Mutating a nanobody against the decarboxylase NovR

The target was the decarboxylase NovR from Gammaproteobacteria.

Target sequence: MSDTIQQDANNMAIGAGKFNIPMPPTFTDKFAQRQYEKQRLAAGFRAFALHQFDEGLAGHITLRDCIEPDTFWVNPLGIHFSMIKASDLVRIDHKGNIIDGAHAVNNAAFAIHSRVHMARPDVNAVAHAHTKYGRAFSALGELLKPISQDACMFYENHGLFETFTGVVAHKDEGDMIAQALGEHSAVILQNHGLITVGSSVDAAVANFILMDSCCQSQLLAQAAGPLTLIGHDTALKTKAANGSDLVTWGNFQPLYSMLHASDPSFLA

Starting nanobody, numbered sequentially along its chain: QLQLVESGGGLVQAGGSMRLSCAASGTFFPASMGWHRQAPGKQRELVAKIANDIITYDDSVKGRFTISRDNTKNTVYLQMNSLKVEDTAVYYCAALVKVGDFQKYWGQGTQVTVSS

The predicted pose of the binder on its target:
Amino acid sequence: MSDTIQQDANNMAIGAGKFNIPMPPTFTDKFAQRQYEKQRLAAGFRAFALHQFDEGLAGHITLRDCIEPDTFWVNPLGIHFSMIKASDLVRIDHKGNIIDGAHAVNNAAFAIHSRVHMARPDVNAVAHAHTKYGRAFSALGELLKPISQDACMFYENHGLFETFTGVVAHKDEGDMIAQALGEHSAVILQNHGLITVGSSVDAAVANFILMDSCCQSQLLAQAAGPLTLIGHDTALKTKAANGSDLVTWGNFQPLYSMLHASDPSFLA
Amino acid sequence: QLQLVESGGGLVQAGGSMRLSCAASGTFFPASMGWHRQAPGKQRELVAKIANDIITYDDSVKGRFTISRDNTKNTVYLQMNSLKVEDTAVYYCAALVKVGDFQKYWGQGTQVTVSS
């Protein structure tokens, strides 16, 4: 275990040096890795369904293929998130051409995810949905504030895309969203919704669920009265402790275990 | 291993121009290269980067700074025009390289000071 991974594990759990803790798998067989990552993508859609992030037609999670990294796995058109299986996923290239799969896909929304993946080679997963709280918060034209330990994950780690045209008519919108994302883990699309990213589907989905919850919390707190904010240095330290790749991946594992125990059909 | 060799930096009057360069050497070609800066009392922030055909700029430098990359030399350049006092910072070259997982490499940094 590298020094960075061990430090992240120590931040996550008492006993991390002594007892087994959840760890991301490693692979020597790229086809096994592809199947594993597709199964995690399917689980991500089941997680979105559980959280009711399944409204409308525009919800997507994309996964960079580990064998052909200029191609991406995406949800099929016409299958509810609660019913998606790994075998239902479709692989498309950066132009939206279907490379592998047996279903149609929503090509217009993919164009944005493709540009984010291209701007961030380190991002293997991009998650987007039009959630109730994400839509509501995005209408404020504001960033999330460090009102809770959870919100510190996004402190100086998310952007705001303010240019809403109403029509996705040209490639520049995806590039402008990627610019607002910058090096961050998330971006608020004003008057639209939320995008989160991660080095894994697990991380991107965990970030999305957390961000949606932070939108809800801030809306409720602002309606109740003046906010008390966590200070700058404390917010940064909290983000550093809780925002690592290992911890972010780990945040999804209890939900994954529950999804698996409840209905493992997404593995097919 | 990747090494980043920065050049440029120094003192310049407001309204002036400066060019930074950073050459990447080693056995891997970076997937992205760019510049971050850290002003006194602030955290390090992205200034500009190139990944594939996508260029990203911080809003505060758009129209004034231009990033470019010479892939044959694995060198990234930052042309800084119309410099302002608030551009004063240590500028760090950064490169993203796939060595198993992706790893970010940093240069030692170069001071840019803009005097009024």

Every structure and outcome here is a computed prediction, not a laboratory measurement.

In trial 1, the A31F and K49M variant showed greatly reduced predicted binding. Binder A31, in CDR1, had rested against target P121. Binder K49, in CDR2, had formed a salt bridge with target E183 and a hydrogen bond to the backbone of target A119. Methionine can replace neither bond, and phenylalanine needs far more room than alanine. Either change could have been responsible, as the variant had no reliable placement on the target.

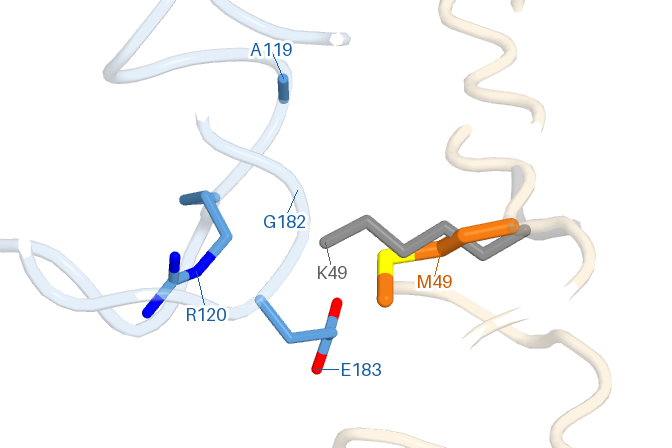
Binder K49M, with the old side chain in gray, the new one in orange and target A119, R120, G182 and E183 in blue. Only one of the repeated predictions is pictured each time, with dashes for its possible hydrogen bonds; a bond that most other predictions lack is treated as absent in the text.

Trial 2 returned to the starting design. With D53L and L96F, interaction with the target was predicted to be strongly disfavored. Binder D53 had paired with target R115, and binder L96, in CDR3, had touched target P121 and D122. The mutations removed a charge and introduced a rigid ring, but no dependable structure emerged to show which mattered.

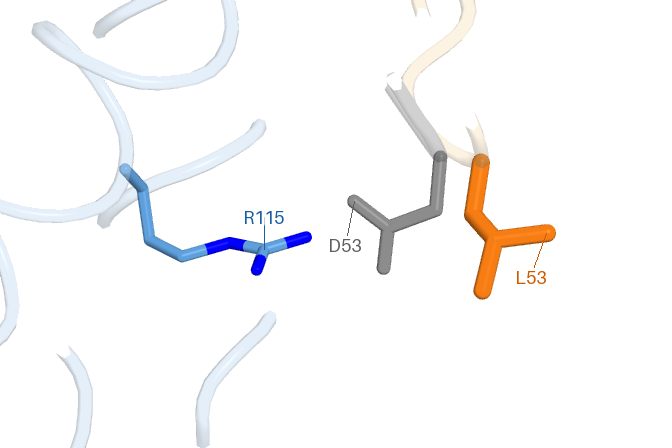
Binder D53L beside target R115.

Trial 3 introduced I54H and Y57D in CDR2. Versus the starting design, this variant was predicted to bind far worse. Binder I54 had lain against R115, M118 and A119 on a target helix, while binder Y57 had hydrogen-bonded through its backbone to target Q179. A polar histidine may have suited that helical surface less well than isoleucine, although the new contacts were uncertain and the aspartate could also have contributed.

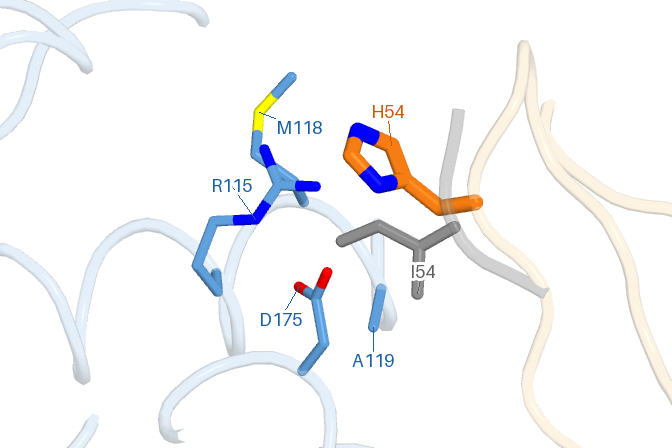
Binder I54H with target R115, M118, A119 and D175.

Applied to the starting design in trial 4, K98E and F102W strongly disfavored predicted binding. In CDR3, binder K98 had made no lasting contact, whereas binder F102 had leaned on target P121 and D122. The variant could not be placed with confidence. Tryptophan may have been too bulky, or the added negative charge may have been unwelcome in a loop facing acidic target residues.

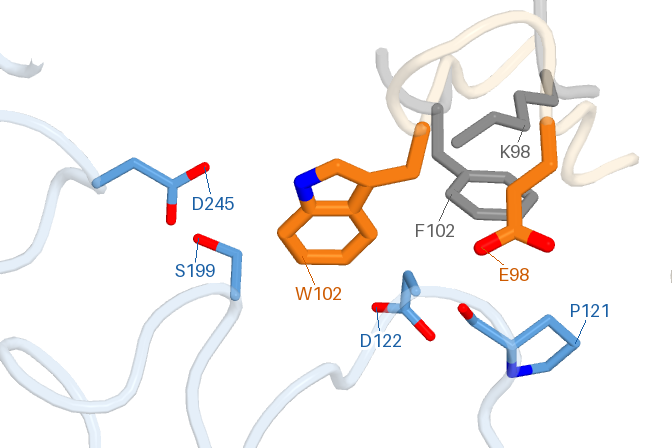
Binder F102W and K98E with target P121, D122, S199 and D245.

Following N52I and T56Y in trial 5, the modelled complex was much less stable than that of the starting design. Binder N52 had touched target M118 and hydrogen-bonded to its backbone, and binder T56 had sat against target Q179. An isoleucine side chain cannot make that bond, and tyrosine may have crowded the target helix. The variant's position was too uncertain to confirm either idea.

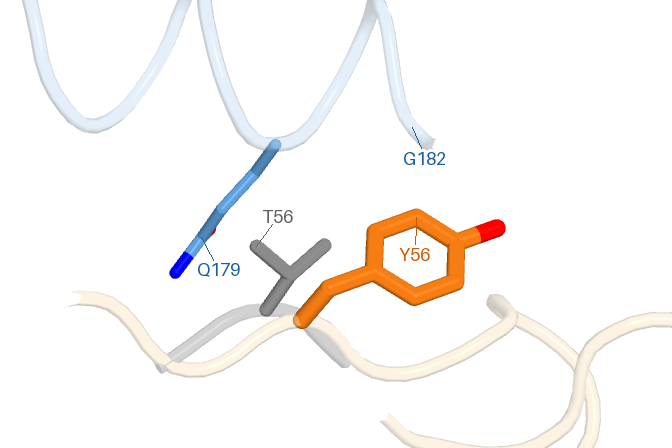
Binder T56Y with target Q179 and G182.

In trial 6, the K49R, T56L and Y57L variant showed improved predicted binding and replaced the starting design as the best design so far. Binder R49 kept the lysine's bonds to target A119 and E183, still close to the like charge of target R120. Binder L56 met target A178 and G182 instead of Q179, and binder L57 retained the backbone hydrogen bond to target Q179, which evidently did not require tyrosine.

Arginine's broad charged group or leucine's nonpolar packing may have helped, but neither was tested alone. The gain came even though binder D53 lost its salt bridge to target R115, binder A51 left target A119, and binder L96 left target P121.

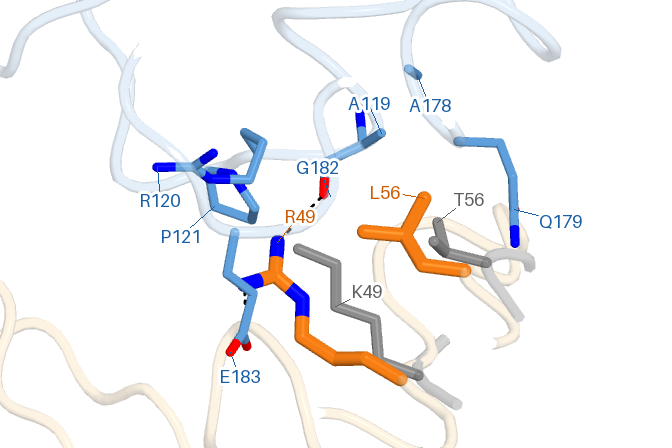
Binder K49R and T56L with target A119, R120, A178, Q179, G182 and E183.

Trial 7 added A31L and F102R to that design. Interaction with the target was predicted to be favored, and both mutations were carried forward. Binder L31 stayed against target P121, now with a larger nonpolar side chain. Binder R102 gave up the phenylalanine's contact with target P121 and formed salt bridges with target D122 and D245, which plausibly outweighed repulsion from target R120. Nearby, binder V99 reached target R64 and P69, and binder G100 gained a backbone-to-backbone hydrogen bond with target P121. The credit could not be divided between the mutations.

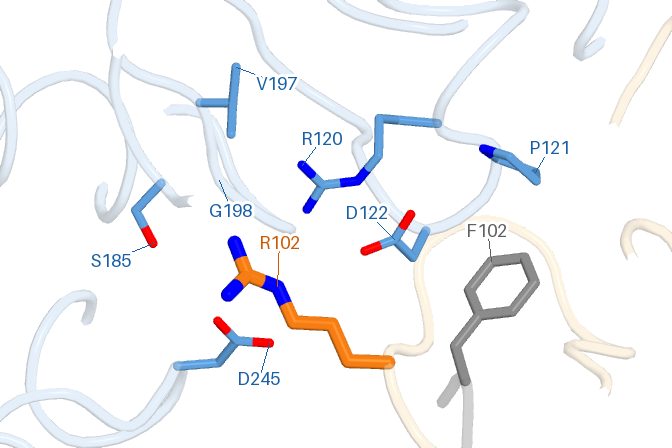
Binder F102R with target R120, P121, D122, S185 and D245.

Trial 8 introduced D53E and L96N. Versus the trial 7 design, the variant was predicted to bind better, and it became the best design so far. The mutated residues explained little: binder position 53 had no steady contact before or after, and binder N96 touched target D122 as leucine had.

Elsewhere, the backbones of binder D101 and target D122 became hydrogen-bonded. Binder R102 gained contact with target V123 and a hydrogen bond to the backbone of target E183. It lost its salt bridge to target D122 and its close packing with target D245, while binder V99 left target P69. CDR3 may have settled into a better overall fit.

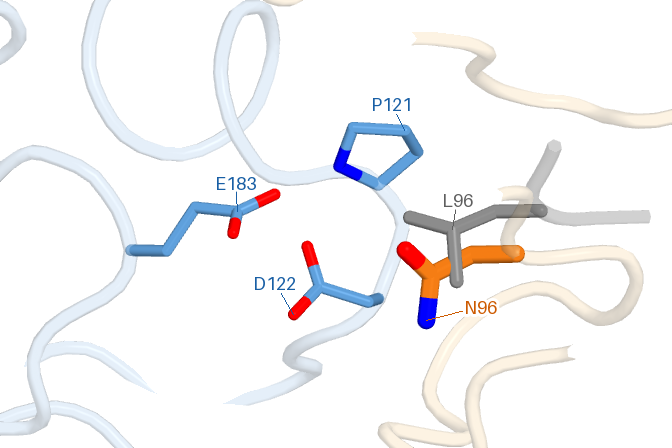
Binder L96N with target P121, D122 and E183.

Applied to this new design in trial 9, L31I, D101N and Q103Y strongly disfavored predicted binding. Binder L31 had covered target P121, binder D101 had bonded to target D122 through its backbone, and binder Q103 had lacked a steady partner. No trustworthy arrangement was found for the variant. The earlier contacts did not readily explain so large a loss, since isoleucine is still nonpolar and asparagine offers the same backbone.

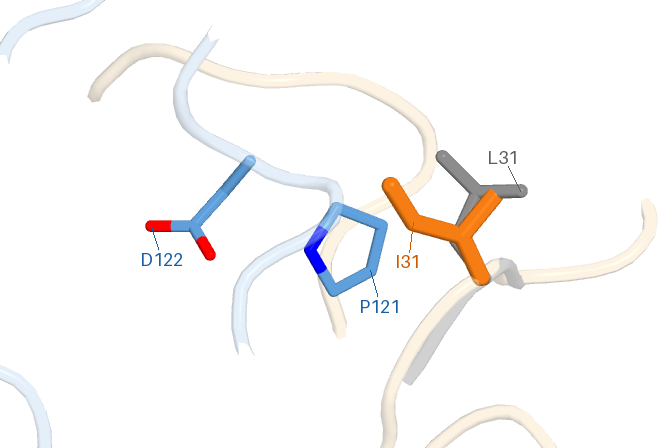
Binder L31I with target P121 and D122.

Following A51L, D58S and R102D in trial 10, the computed complex was far less stable than that of the best design so far. Binder A51 had touched target P121, and binder D58 had only grazed target Q179. Binder R102 had paired with target D245 and hydrogen-bonded to target S185 and the E183 backbone. An aspartate among these acidic residues would probably be repelled, but the new geometry was unreliable and the other mutations may have shared the blame.

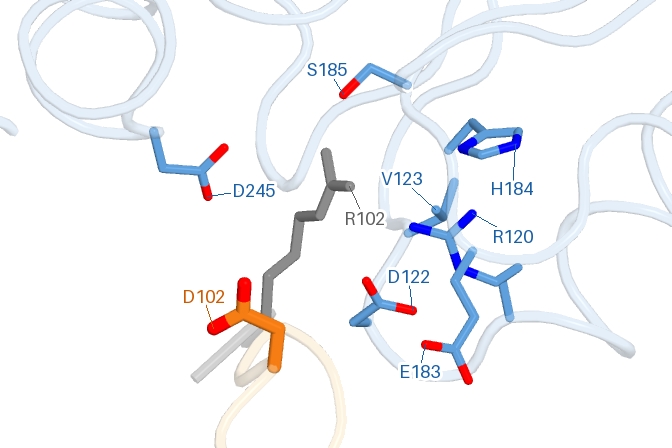
Binder R102D with target D122, V123, E183, S185 and D245.

In trial 11, the L56H and R102Q variant showed sharply reduced predicted binding relative to the best design so far. Binder L56 had lain against target G182, and histidine put a polar ring in its place. Glutamine at binder position 102 could still donate hydrogen bonds, but could not keep the salt bridge to target D245. No clear binding mode emerged, so the lost charge remained only one possible cause.

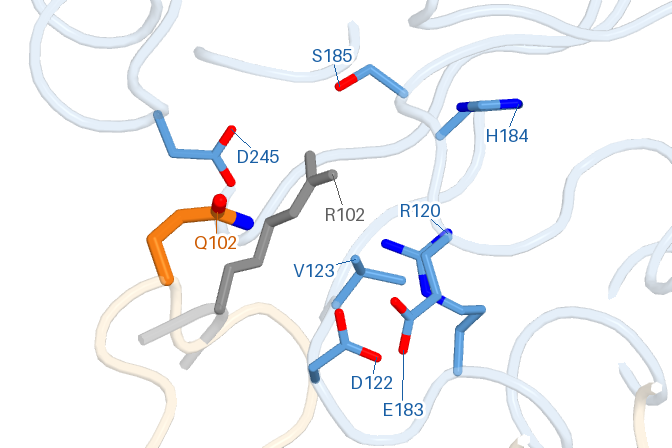
Binder R102Q with target D122, V123, E183, S185 and D245.

With L31V and D101Y in trial 12, interaction with the target was predicted to be heavily disfavored compared with the best design so far. Valine is shorter than leucine and branches nearer the backbone, so it may have fitted target P121 poorly. Tyrosine may have disturbed the loop shape that let binder D101 bond to the backbone of target D122. The variant's own contacts could not be established.

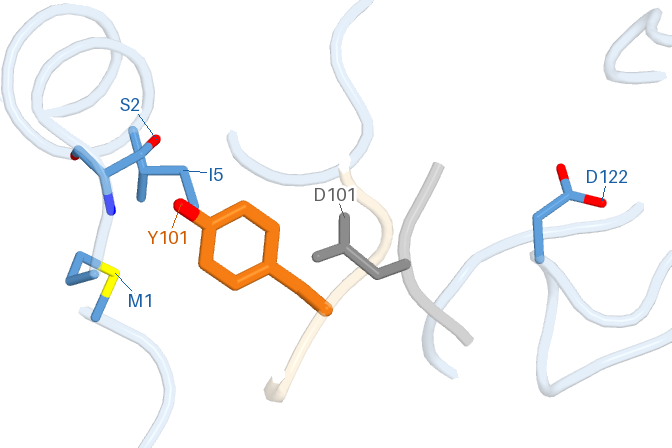
Binder D101Y with target M1, S2, I5 and D122.

Trial 13 introduced N52S and L56V. Versus the best design so far, the variant was predicted to bind much worse. Binder S52 only brushed target M118 and lacked the asparagine's hydrogen bond, while binder V56 touched target Q179 as well as G182. Binder R49 gained a hydrogen bond to the backbone of target G182. Target D122 switched its salt bridge from binder R49 to binder R102 and lost contact with binder N96. Serine may have been too short to hold target M118, though its effect was not isolated.

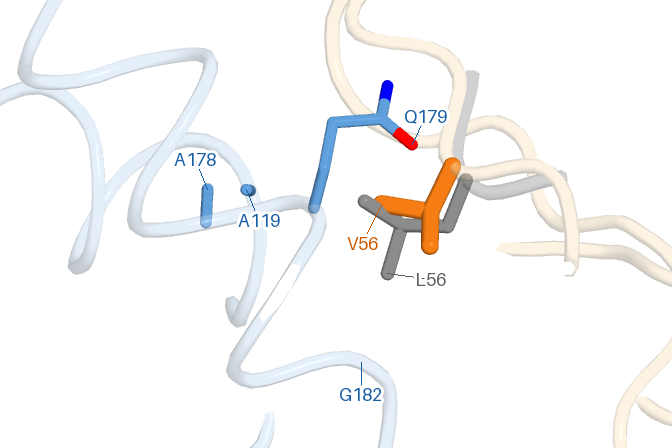
Binder L56V with target A119, A178, Q179 and G182.

Applied to the best design so far in trial 14, I54V and G100K strongly disfavored predicted binding. Valine offered less surface than binder I54 had presented to target R115, M118 and A119. Binder G100 had bonded to the backbone of target P121, perhaps using a conformation or a tight space that lysine could not accommodate. Without a credible placement, both explanations remained inferences.

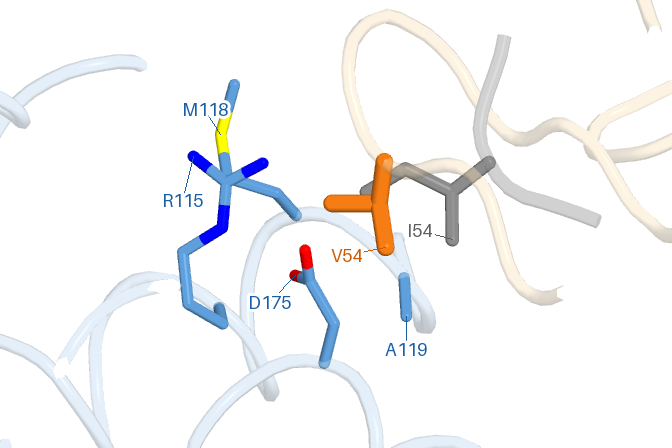
Binder I54V with target R115, M118, A119 and D175.

Following L31F and R49I in trial 15, the complex was predicted to be far less stable than that of the best design so far. Binder R49 had formed salt bridges with target D122 and E183 and a hydrogen bond to target A119, none of which isoleucine could supply. Phenylalanine may also have crowded target P121. As in trial 1, a ring at binder position 31 came with an uncharged residue at 49, and the structure was left uncertain.

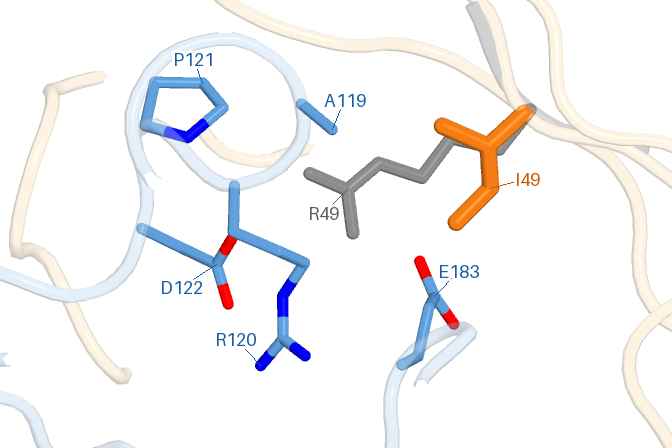
Binder R49I with target A119, R120, P121, D122 and E183.

In trial 16, the N52P and K104D variant showed much weaker predicted binding than the best design so far. Proline removed the amide that had bonded to target M118 and may have strained CDR2. Aspartate reversed the charge of binder K104, which had paired with target E183. Either change might have sufficed, and the variant gave no convincing arrangement to examine.

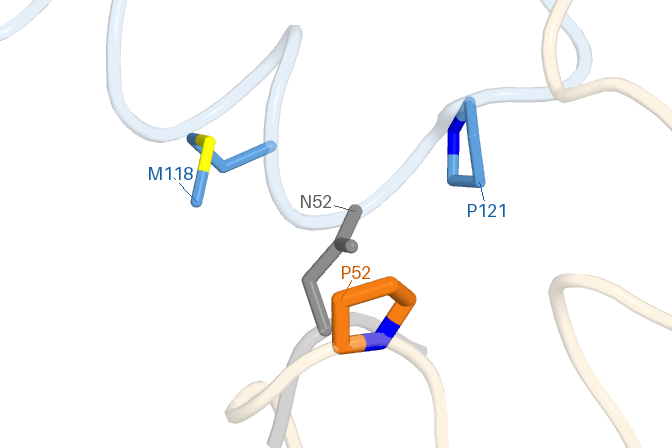
Binder N52P with target M118 and P121.

The best design overall came from trial 8 and carried A31L, K49R, D53E, T56L, Y57L, L96N and F102R. It was predicted to bind far better than the starting nanobody, with a confidently modelled interface.

Final sequence: QLQLVESGGGLVQAGGSMRLSCAASGTFFPLSMGWHRQAPGKQRELVARIANEIILLDDSVKGRFTISRDNTKNTVYLQMNSLKVEDTAVYYCAANVKVGDRQKYWGQGTQVTVSS

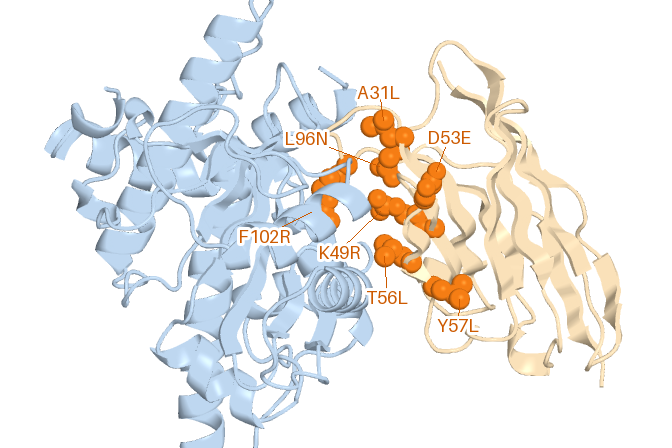
The whole final complex, with the target in pale blue, the binder in pale orange and side chains that differ from the start as orange spheres.

For this target, the predictions favored positive side chains facing its acidic residues: binder R49 toward target D122 and E183, binder R102 toward target D245, and binder K104 toward target E183. They also favored aliphatic packing, with binder L31 and A51 against target P121, binder I54 on the helix bearing target M118, and binder L56 against target G182. Polar contacts completed the fit. The amide of binder N52 bonded to the backbone of target M118, binder N96 sat beside target D122, and the backbones of binder L57, G100 and D101 bonded to target Q179, P121 and D122, respectively.

The predictions disfavored variants that removed or reversed those positive charges, replaced binder N52 or I54, put rings at binder positions 31, 56 or 96, or altered binder G100 or D101. Even conservative swaps, such as isoleucine or valine for binder L31, appeared in variants with large predicted losses. Because every trial combined mutations, these preferences are firmer for the combinations than for any single residue.